Biochemist: The target is a helix-turn-helix domain-containing protein from Lactobacillaceae, and the sequence shown may be only one domain of it. Such domains often bind DNA. Here are the target and the starting minibinder, each numbered from its first residue.
Target: MDDAEKYLRTRSQQDPEFASDYKQAKLNQQLGYAVWQLRNDMGLSVKDFAVKIGQTEQEVSAMEDGSKELTVKELAQIAEKTQRKINFQFS
Starting binder: SPKKVIIQFLLMYERVKAVVKAGSSPEKREELLEMFKKAAERFKKNGDYDPEELEIIIKAAKELLKQ

Predicted starting complex, target first:
Amino acid sequence: MDDAEKYLRTRSQQDPEFASDYKQAKLNQQLGYAVWQLRNDMGLSVKDFAVKIGQTEQEVSAMEDGSKELTVKELAQIAEKTQRKINFQFS
Amino acid sequence: SPKKVIIQFLLMYERVKAVVKAGSSPEKREELLEMFKKAAERFKKNGDYDPEELEIIIKAAKELLKQ
């Protein structure tokens, strides 16, 4: 277990609100990861992907790294512009 | 949120682990390292943080990406 894993474990044990906030933020990060994976699967640079989905490079970067909250509208527009379908399920 | 920055770093660290575990080329790892550095600057703008805590996470991510 590395130092980052130890930090997360210790902090979450000491602060249940931290643990809850981490869990709640995880979905948006997973969505950003999905956008990053989609761009890489298409073989596109950030610049070319930004043009394709009608966004700036700055916005694409913020989507992919999870620094901004992704909206359902943005995800739908990405899917439309890349000719992809979005599937969700609760597990 | 006063916890937002450190949580964003921890979640990006989880992505690094996932990409490394799935197998990645040296080129992919370098791209991920550059993405992490740029993301770190964005995350720091979202609120307060303890630099020592962030360094723990940044160091761990860099070590994973060297492997």
């Amino acid at each position: 277990m590395d130092d980052a894993e130890k930090y997360l474990r210790t902090r979450s044990q000491q602060d249940p609100e931290f643990a809850s906030d981490y869990k709640q933020a995880k979905l948006n990060q997973q969505l950003g990861y999905a956008v990053w994976q989609l761009r890489n699967d298409m073989g596109l640079s950030v610049k070319d992907f930004a043009v394709k989905i009608g966004q700036t490079e700055q916005e694409v970067s913020a989507m992919e790294d999870g620094s901004k909250e992704l909206t359902v509208k943005e995800l739908a527009q990405i899917a439309e512009k890349t000719q992809r379908k979005i599937n969700f399920q609760f597990s | 949120s006063p916890k937002k920055v450190i949580i964003q770093f921890l979640l990006m660290y989880e992505r690094v682990k996932a990409v490394v575990k799935a197998g990645s080329s040296p080129e992919k790892r370098e791209e991920l390292l550059e993405m992490f550095k740029k993301a770190a600057e964005r995350f720091k703008k979202n609120g307060d943080y303890d630099p020592e805590e962030l360094e723990i996470i940044i160091k761990a991510a860099k070590e994973l990406l060297k492997q």
What does the site look like?

Structural biologist: It is mostly helical. Tyr7, Leu8, Phe18, Tyr22, Tyr33 and Trp36 offer greasy and aromatic surface, ringed by charges: Asp2, Asp3, Glu5, Asp15, Glu17, Asp21 and Asp65 are acidic, while Arg11 and Lys26 are basic. The binder lays its first two helices across most of this, and its third helix adds a few contacts near Asp3 and Tyr7. All of this is computed: poses and outcomes come from a structure prediction model's interface score, and no experiment has confirmed them.

Biochemist: Take the binder's Arg42, on helix 2. It packs on the target's Ser61, Ala62 and Ser67 and forms a salt bridge with Asp65. What does Arg42 to Pro do?

Structural biologist: This candidate is expected to be a weaker binder, so the parent sequence stays as it was. Pro42 keeps no steady contact with the target, and Arg15 also loses its hold on Tyr33 and Glu64. The likely reason is that proline has no charge to offer Asp65, and it also tends to disturb a helix.

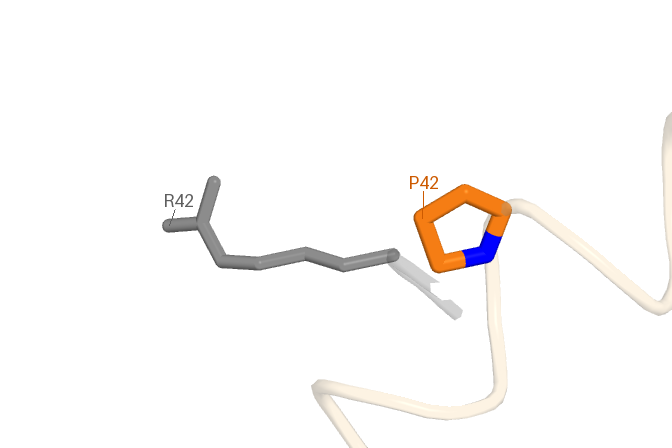
Close-up of Arg42 to Pro, with the old side chain in gray, the new one in orange and the target in blue; no target residue is close enough to be drawn. Here and below, any dashes link polar atoms that lie close in one sampled model; some don't hold up in repeat predictions, and the text doesn't count them.

Biochemist: Next is Glu53 on helix 3, which hydrogen-bonds to the target's Tyr7 and packs against it. What if Glu53 becomes Trp?

Structural biologist: The prediction is again a weaker binder, and the parent sequence is unchanged. Trp53 makes no steady contact with the target, so the Tyr7 hydrogen bond disappears. Perhaps the bulky indole simply doesn't fit where the smaller, polar glutamate did.

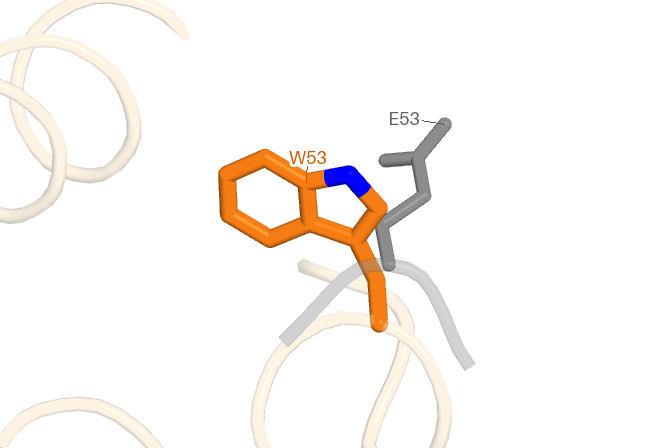
Close-up of Glu53 to Trp; no target residue is close enough to be drawn.

Biochemist: Ala39, on helix 2, packs on the target's Asp65. Does Ala39 to Arg help, given that acidic neighbour?

Structural biologist: No, the model expects a weaker binder, and Ala39 is kept. Arg39 does form a salt bridge with Asp65, but the binder's Arg42 loses its own bridge to that same residue, along with its packing on Ser67. The new arginine probably competes for a partner that is already taken.

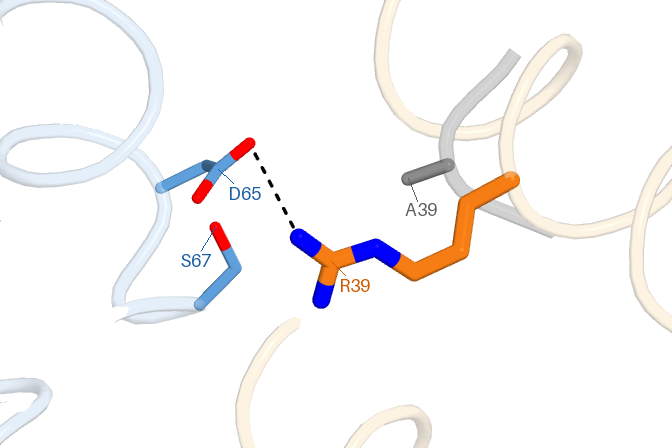
Close-up of Ala39 to Arg, with the target's Asp65 and Ser67 drawn.

Biochemist: Asn46 sits near the end of helix 2 and only grazes the target's Ser67. What about Asn46 to Asp?

Structural biologist: Little changes: the candidate is expected to bind about as well as the parent sequence, which is retained. Asp46 has no steady contact with the target. A residue so near the edge likely has little to lose or gain from a charge.

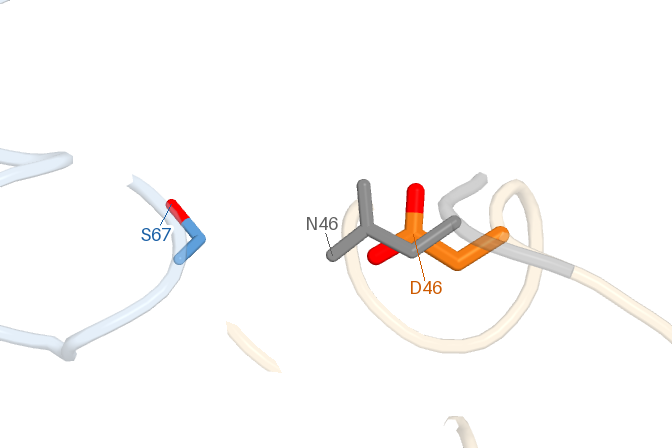
Close-up of Asn46 to Asp, with the target's Ser67 drawn.

Biochemist: Leu11, on helix 1, packs on the target's Tyr22, Ala25, Lys26 and Gln29. What happens with Leu11 to Glu?

Structural biologist: A much weaker binder is predicted, and the leucine stays. Oddly, Glu11 still packs on all four residues and adds a hydrogen bond to the backbone of Lys26. The contacts therefore don't explain the drop; a cost for burying a charge is possible, but that is a guess.

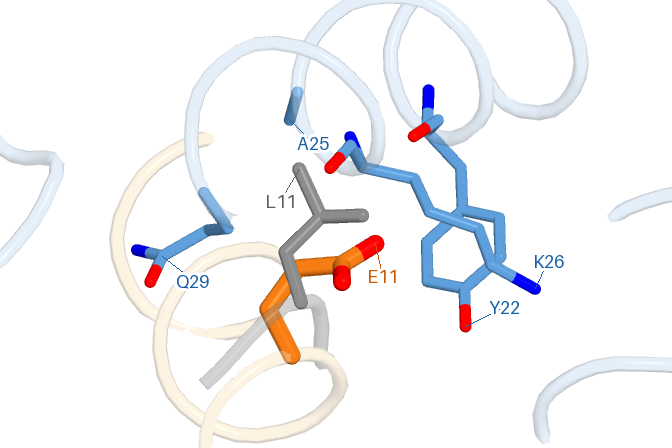
Close-up of Leu11 to Glu, with the target's Tyr22, Ala25, Lys26 and Gln29 drawn.

Biochemist: Back to Arg42, with its Asp65 salt bridge and its packing on Ser61, Ala62 and Ser67. How does Arg42 to Leu compare?

Structural biologist: It is expected to be a weaker binder, and Arg42 remains in the parent sequence. Leu42 has no steady contact with the target, and Val19 comes away from Tyr33 and Trp36. Leucine, like proline, cannot pair with Asp65, so the missing charge is a plausible cause for both.

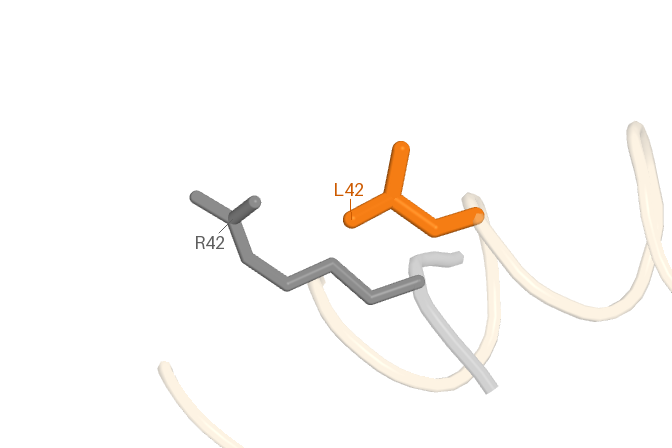
Close-up of Arg42 to Leu; no target residue is close enough to be drawn.

Biochemist: On helix 3, Ile56 packs on the target's Asp3. What does trimming it, Ile56 to Ala, do?

Structural biologist: The computed strength stays about the same, and the parent sequence carries on with Ile56. Ala56 only brushes Asp3. A greasy side chain beside an acidic one probably contributes little, so its loss costs little.

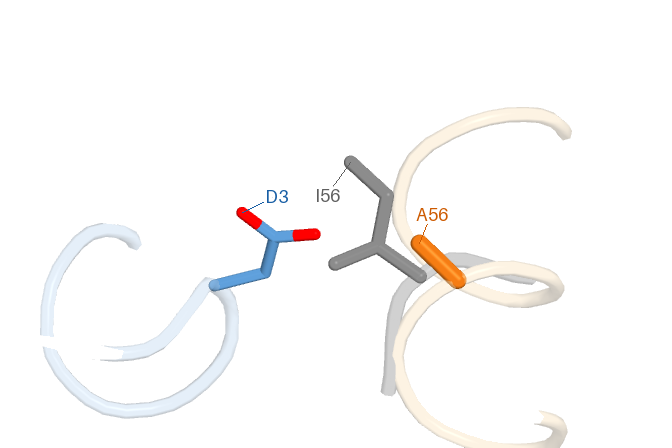
Close-up of Ile56 to Ala, with the target's Asp3 drawn.

Biochemist: Glu31, on helix 2, forms a salt bridge with the target's Arg39. What does reversing the charge, Glu31 to Arg, do?

Structural biologist: This candidate is expected to be a stronger binder, and it becomes the new parent sequence. Arg31 gives up the bridge to Arg39 and hydrogen-bonds to the target's Asn40 instead. One polar contact has replaced another, so the contact changes alone don't account for the gain.

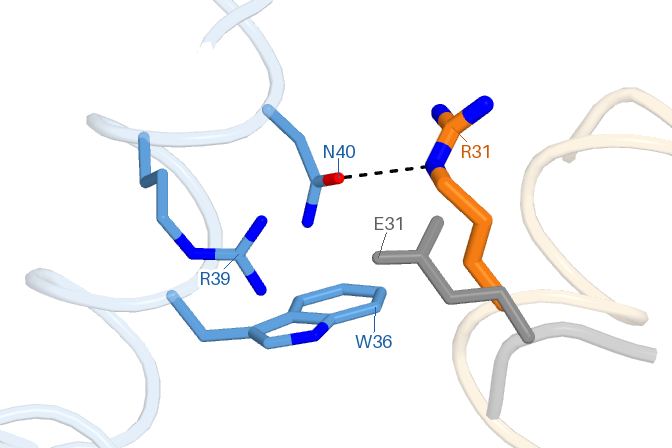
Close-up of Glu31 to Arg, with the target's Trp36, Arg39 and Asn40 drawn.

Biochemist: With Arg31 in place, consider Phe43, near the end of helix 2. It packs on the target's Asp65 and Ser67. What of Phe43 to Tyr?

Structural biologist: The prediction falls sharply, to a much weaker binder, and Phe43 is kept. Tyr43 still packs on Ser67 and gains a hydrogen bond to the backbone of Asp65. The added hydroxyl may be costly to bury, but the contacts give no clear reason for so large a drop.

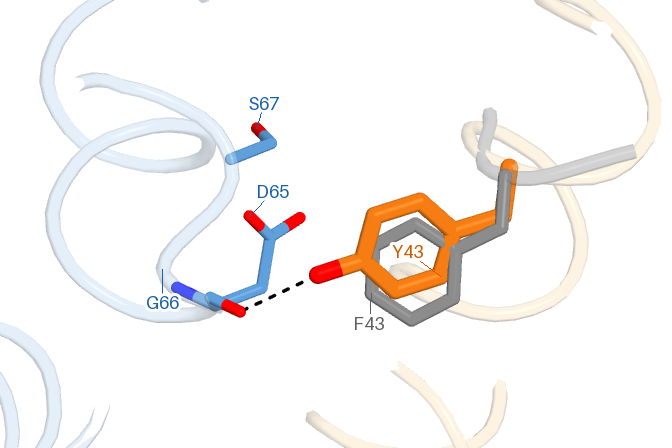
Close-up of Phe43 to Tyr, with the target's Asp65, Gly66 and Ser67 drawn.

Biochemist: Arg15, on helix 1, packs on the target's Gln29 and Tyr33 and hydrogen-bonds to the backbone of Glu64. Can Arg15 to Gln stand in for it?

Structural biologist: Not according to the model, which expects a much weaker binder; Arg15 stays. Gln15 only grazes Gln29, and on helix 2 the contacts of Lys28 and Leu32 with Trp36 go too, as does Arg31's hydrogen bond to Asn40. Glutamine is shorter, so it probably can't span the same stretch of target.

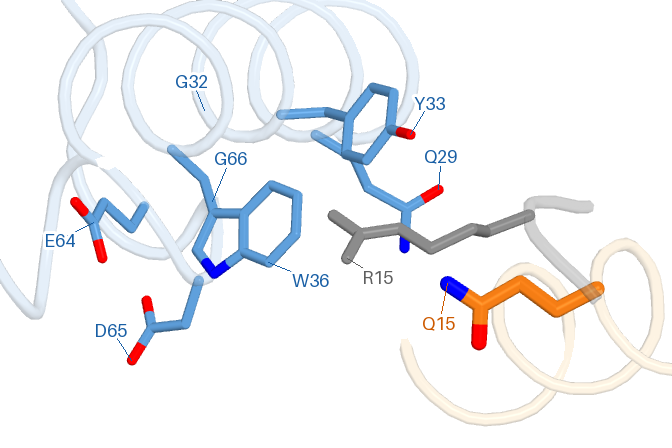
Close-up of Arg15 to Gln, with the target's Gln29, Gly32, Tyr33, Trp36, Glu64, Asp65 and Gly66 drawn.

Biochemist: Lys28, at the start of helix 2, packs on the target's Trp36. What about Lys28 to Gln?

Structural biologist: It is expected to be a weaker binder, so the lysine is retained. Gln28 hardly meets Trp36. The shorter, uncharged side chain likely gives the aromatic ring less to pack against.

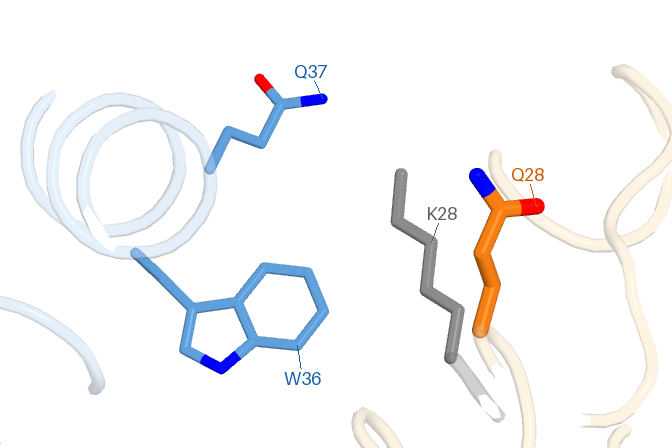
Close-up of Lys28 to Gln, with the target's Trp36 and Gln37 drawn.

Biochemist: Position 11 again, where Leu11 packs on Tyr22, Ala25, Lys26 and Gln29. This time the substitution is Leu11 to Ser.

Structural biologist: A stronger binder is predicted, and Ser11 joins Arg31 in the parent sequence. Ser11 touches less of the target, only Ala25 and Gln29, but it hydrogen-bonds to Gln29. A small, uncharged polar group may suit this spot beside a polar glutamine, where the larger, charged glutamate did not.

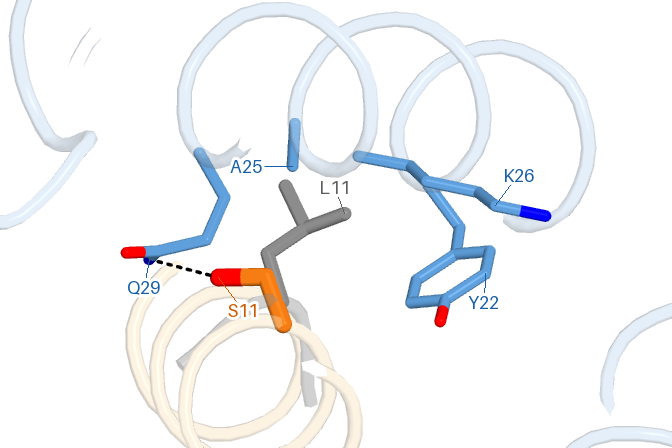
Close-up of Leu11 to Ser, with the target's Tyr22, Ala25, Lys26 and Gln29 drawn.

Biochemist: Glu14, on helix 1, hydrogen-bonds to the target's Tyr22 and both packs on and pairs with Lys26. Does the charge alone matter, as in Glu14 to Asp?

Structural biologist: Charge alone doesn't seem to be enough: this is expected to be a weaker binder, and Glu14 stays. Asp14 barely reaches Tyr22 or Lys26, and Ser11 loses its hydrogen bond to Gln29. The shorter side chain probably leaves the charge too far from Lys26.

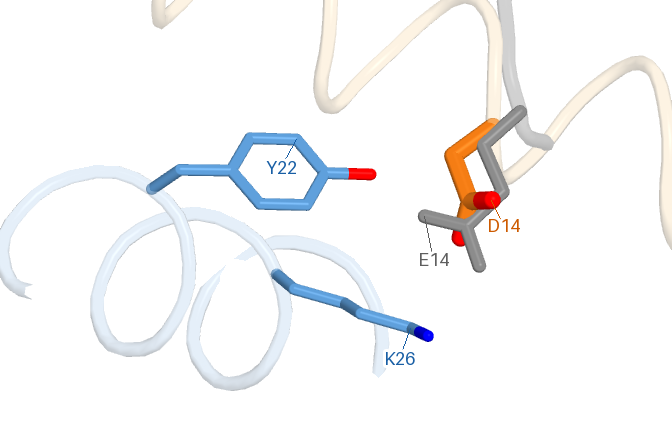
Close-up of Glu14 to Asp, with the target's Tyr22 and Lys26 drawn.

Biochemist: Ile7, on helix 1, packs on the target's Phe18, Asp21 and Tyr22. What does Ile7 to Val do?

Structural biologist: The model expects a weaker binder, and the parent sequence holds. Val7 still packs on Phe18 and Asp21 but no longer on Tyr22. Valine is slightly smaller, which likely leaves the aromatic surface less well covered.

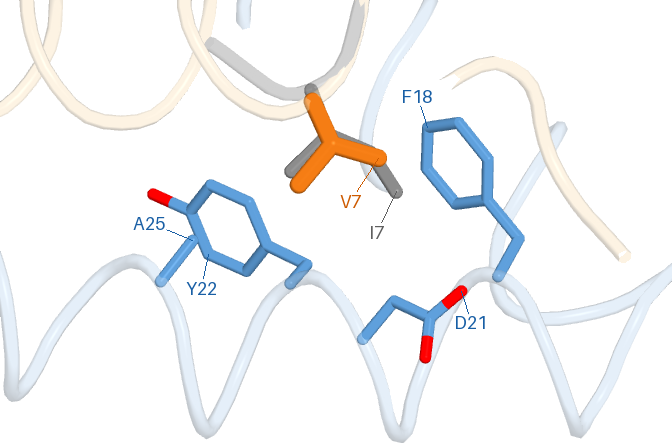
Close-up of Ile7 to Val, with the target's Phe18, Asp21, Tyr22 and Ala25 drawn.

Biochemist: Lys28 to Gln can be tried again now that Ser11 is present. Lys28 still packs on the target's Trp36. Does the new background matter?

Structural biologist: The outcome is the same, with a weaker binder expected and Lys28 retained. Gln28 makes only a slight contact with Tyr33, and none of note with Trp36. Once more, the loss of lysine's longer side chain against the tryptophan is the likely cause.

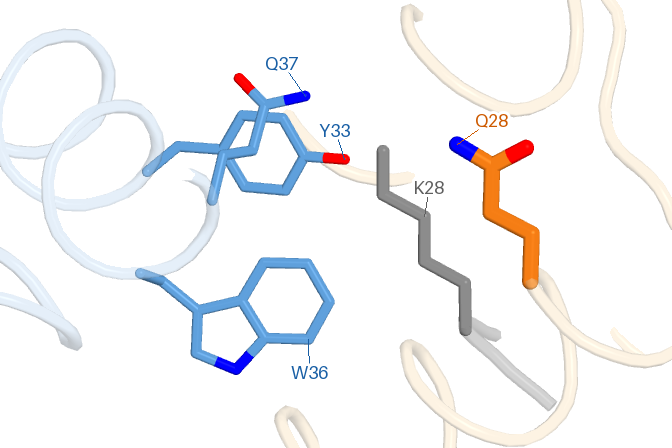
Close-up of Lys28 to Gln in the background with Ser11, with the target's Tyr33, Trp36 and Gln37 drawn.

Biochemist: Ile6, on helix 1, packs on the target's Tyr7 and Phe18, and Arg11 of the target is close by. What about Ile6 to Glu?

Structural biologist: It is predicted to be a much weaker binder, so Ile6 stays. Glu6 does find partners: a salt bridge with the target's Arg11, a hydrogen bond to Tyr7 and some packing on Phe18. Those gains apparently don't repay the cost of putting a charge among aromatic side chains.

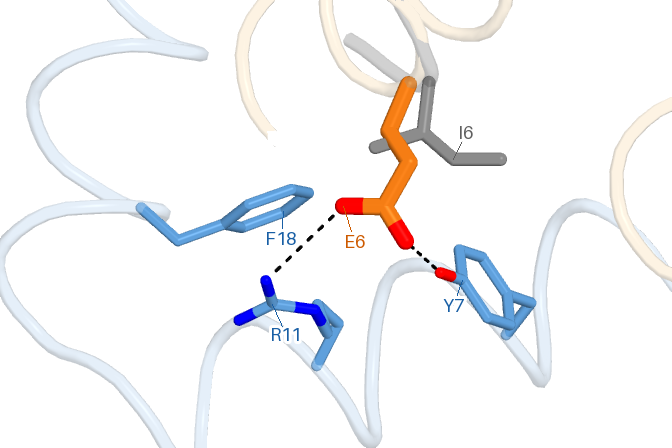
Close-up of Ile6 to Glu, with the target's Tyr7, Arg11 and Phe18 drawn.

Biochemist: Phe36, on helix 2, packs on the target's Gln29. How does Phe36 to His fare?

Structural biologist: The two are expected to bind about equally well, and the parent sequence keeps Phe36. His36 only skims Gln29. One contact with a polar glutamine was probably worth little to phenylalanine in the first place.

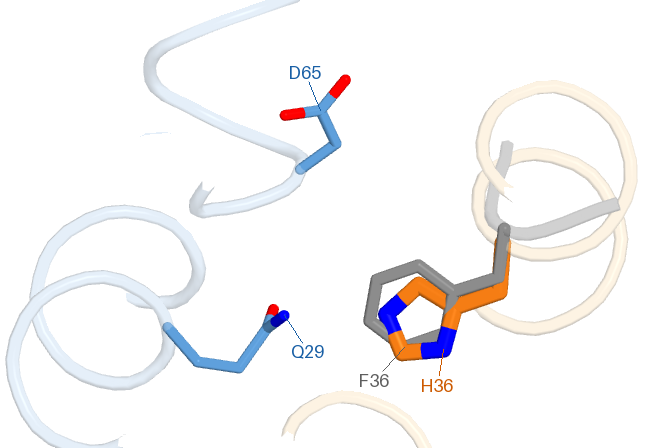
Close-up of Phe36 to His, with the target's Gln29 and Asp65 drawn.

Biochemist: So which sequence is the overall best?

Structural biologist: It is the parent sequence with two substitutions, Glu31 to Arg and Leu11 to Ser. It is expected to be a stronger binder than the starting design, and the model is confident of its interface.
Final binder: SPKKVIIQFLSMYERVKAVVKAGSSPEKRERLLEMFKKAAERFKKNGDYDPEELEIIIKAAKELLKQ

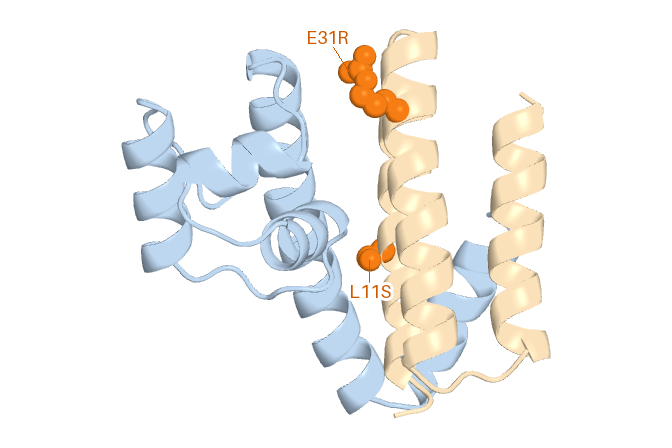
The whole final complex, with the target in pale blue, the binder in pale orange and the side chains that differ from the start as orange spheres.

Biochemist: What, then, does this target want from a binder?

Structural biologist: The predictions favor a greasy face on helix 1. Ile6 and Ile7 cover the target's Phe18, with Tyr7 and Tyr22 on either side; a charge at position 6 is heavily penalized, and even the small trim to valine at position 7 costs something. Leu10 packs on the same patch, though no substitution tests it.

Around that face, long charged side chains do best. Arg15 reaches Gln29 and Tyr33, Glu14 pairs with Lys26, Lys28 lies against Trp36, and Arg42 pairs with Asp65. Shorter or uncharged replacements at these positions are all predicted to be weaker. Position 39 favors a small residue, since a second arginine there disturbs Arg42. Position 43 favors phenylalanine over tyrosine, for reasons the contacts leave open.

Position 11 favors a small polar serine over leucine, and glutamate fares badly there, although it was tested before Arg31 was in place. Position 31 favors arginine over glutamate, with the cause uncertain. On helix 3, Glu53 is worth keeping for Tyr7, and tryptophan is best avoided there. Positions 36, 46 and 56 tolerate the one change tried at each, so they are reasonable places to vary for other purposes.

The broader lesson is that a new salt bridge or hydrogen bond isn't enough by itself. Arg39, Glu6, Glu11 and Tyr43 in the binder each gain one, and each is still predicted to weaken binding.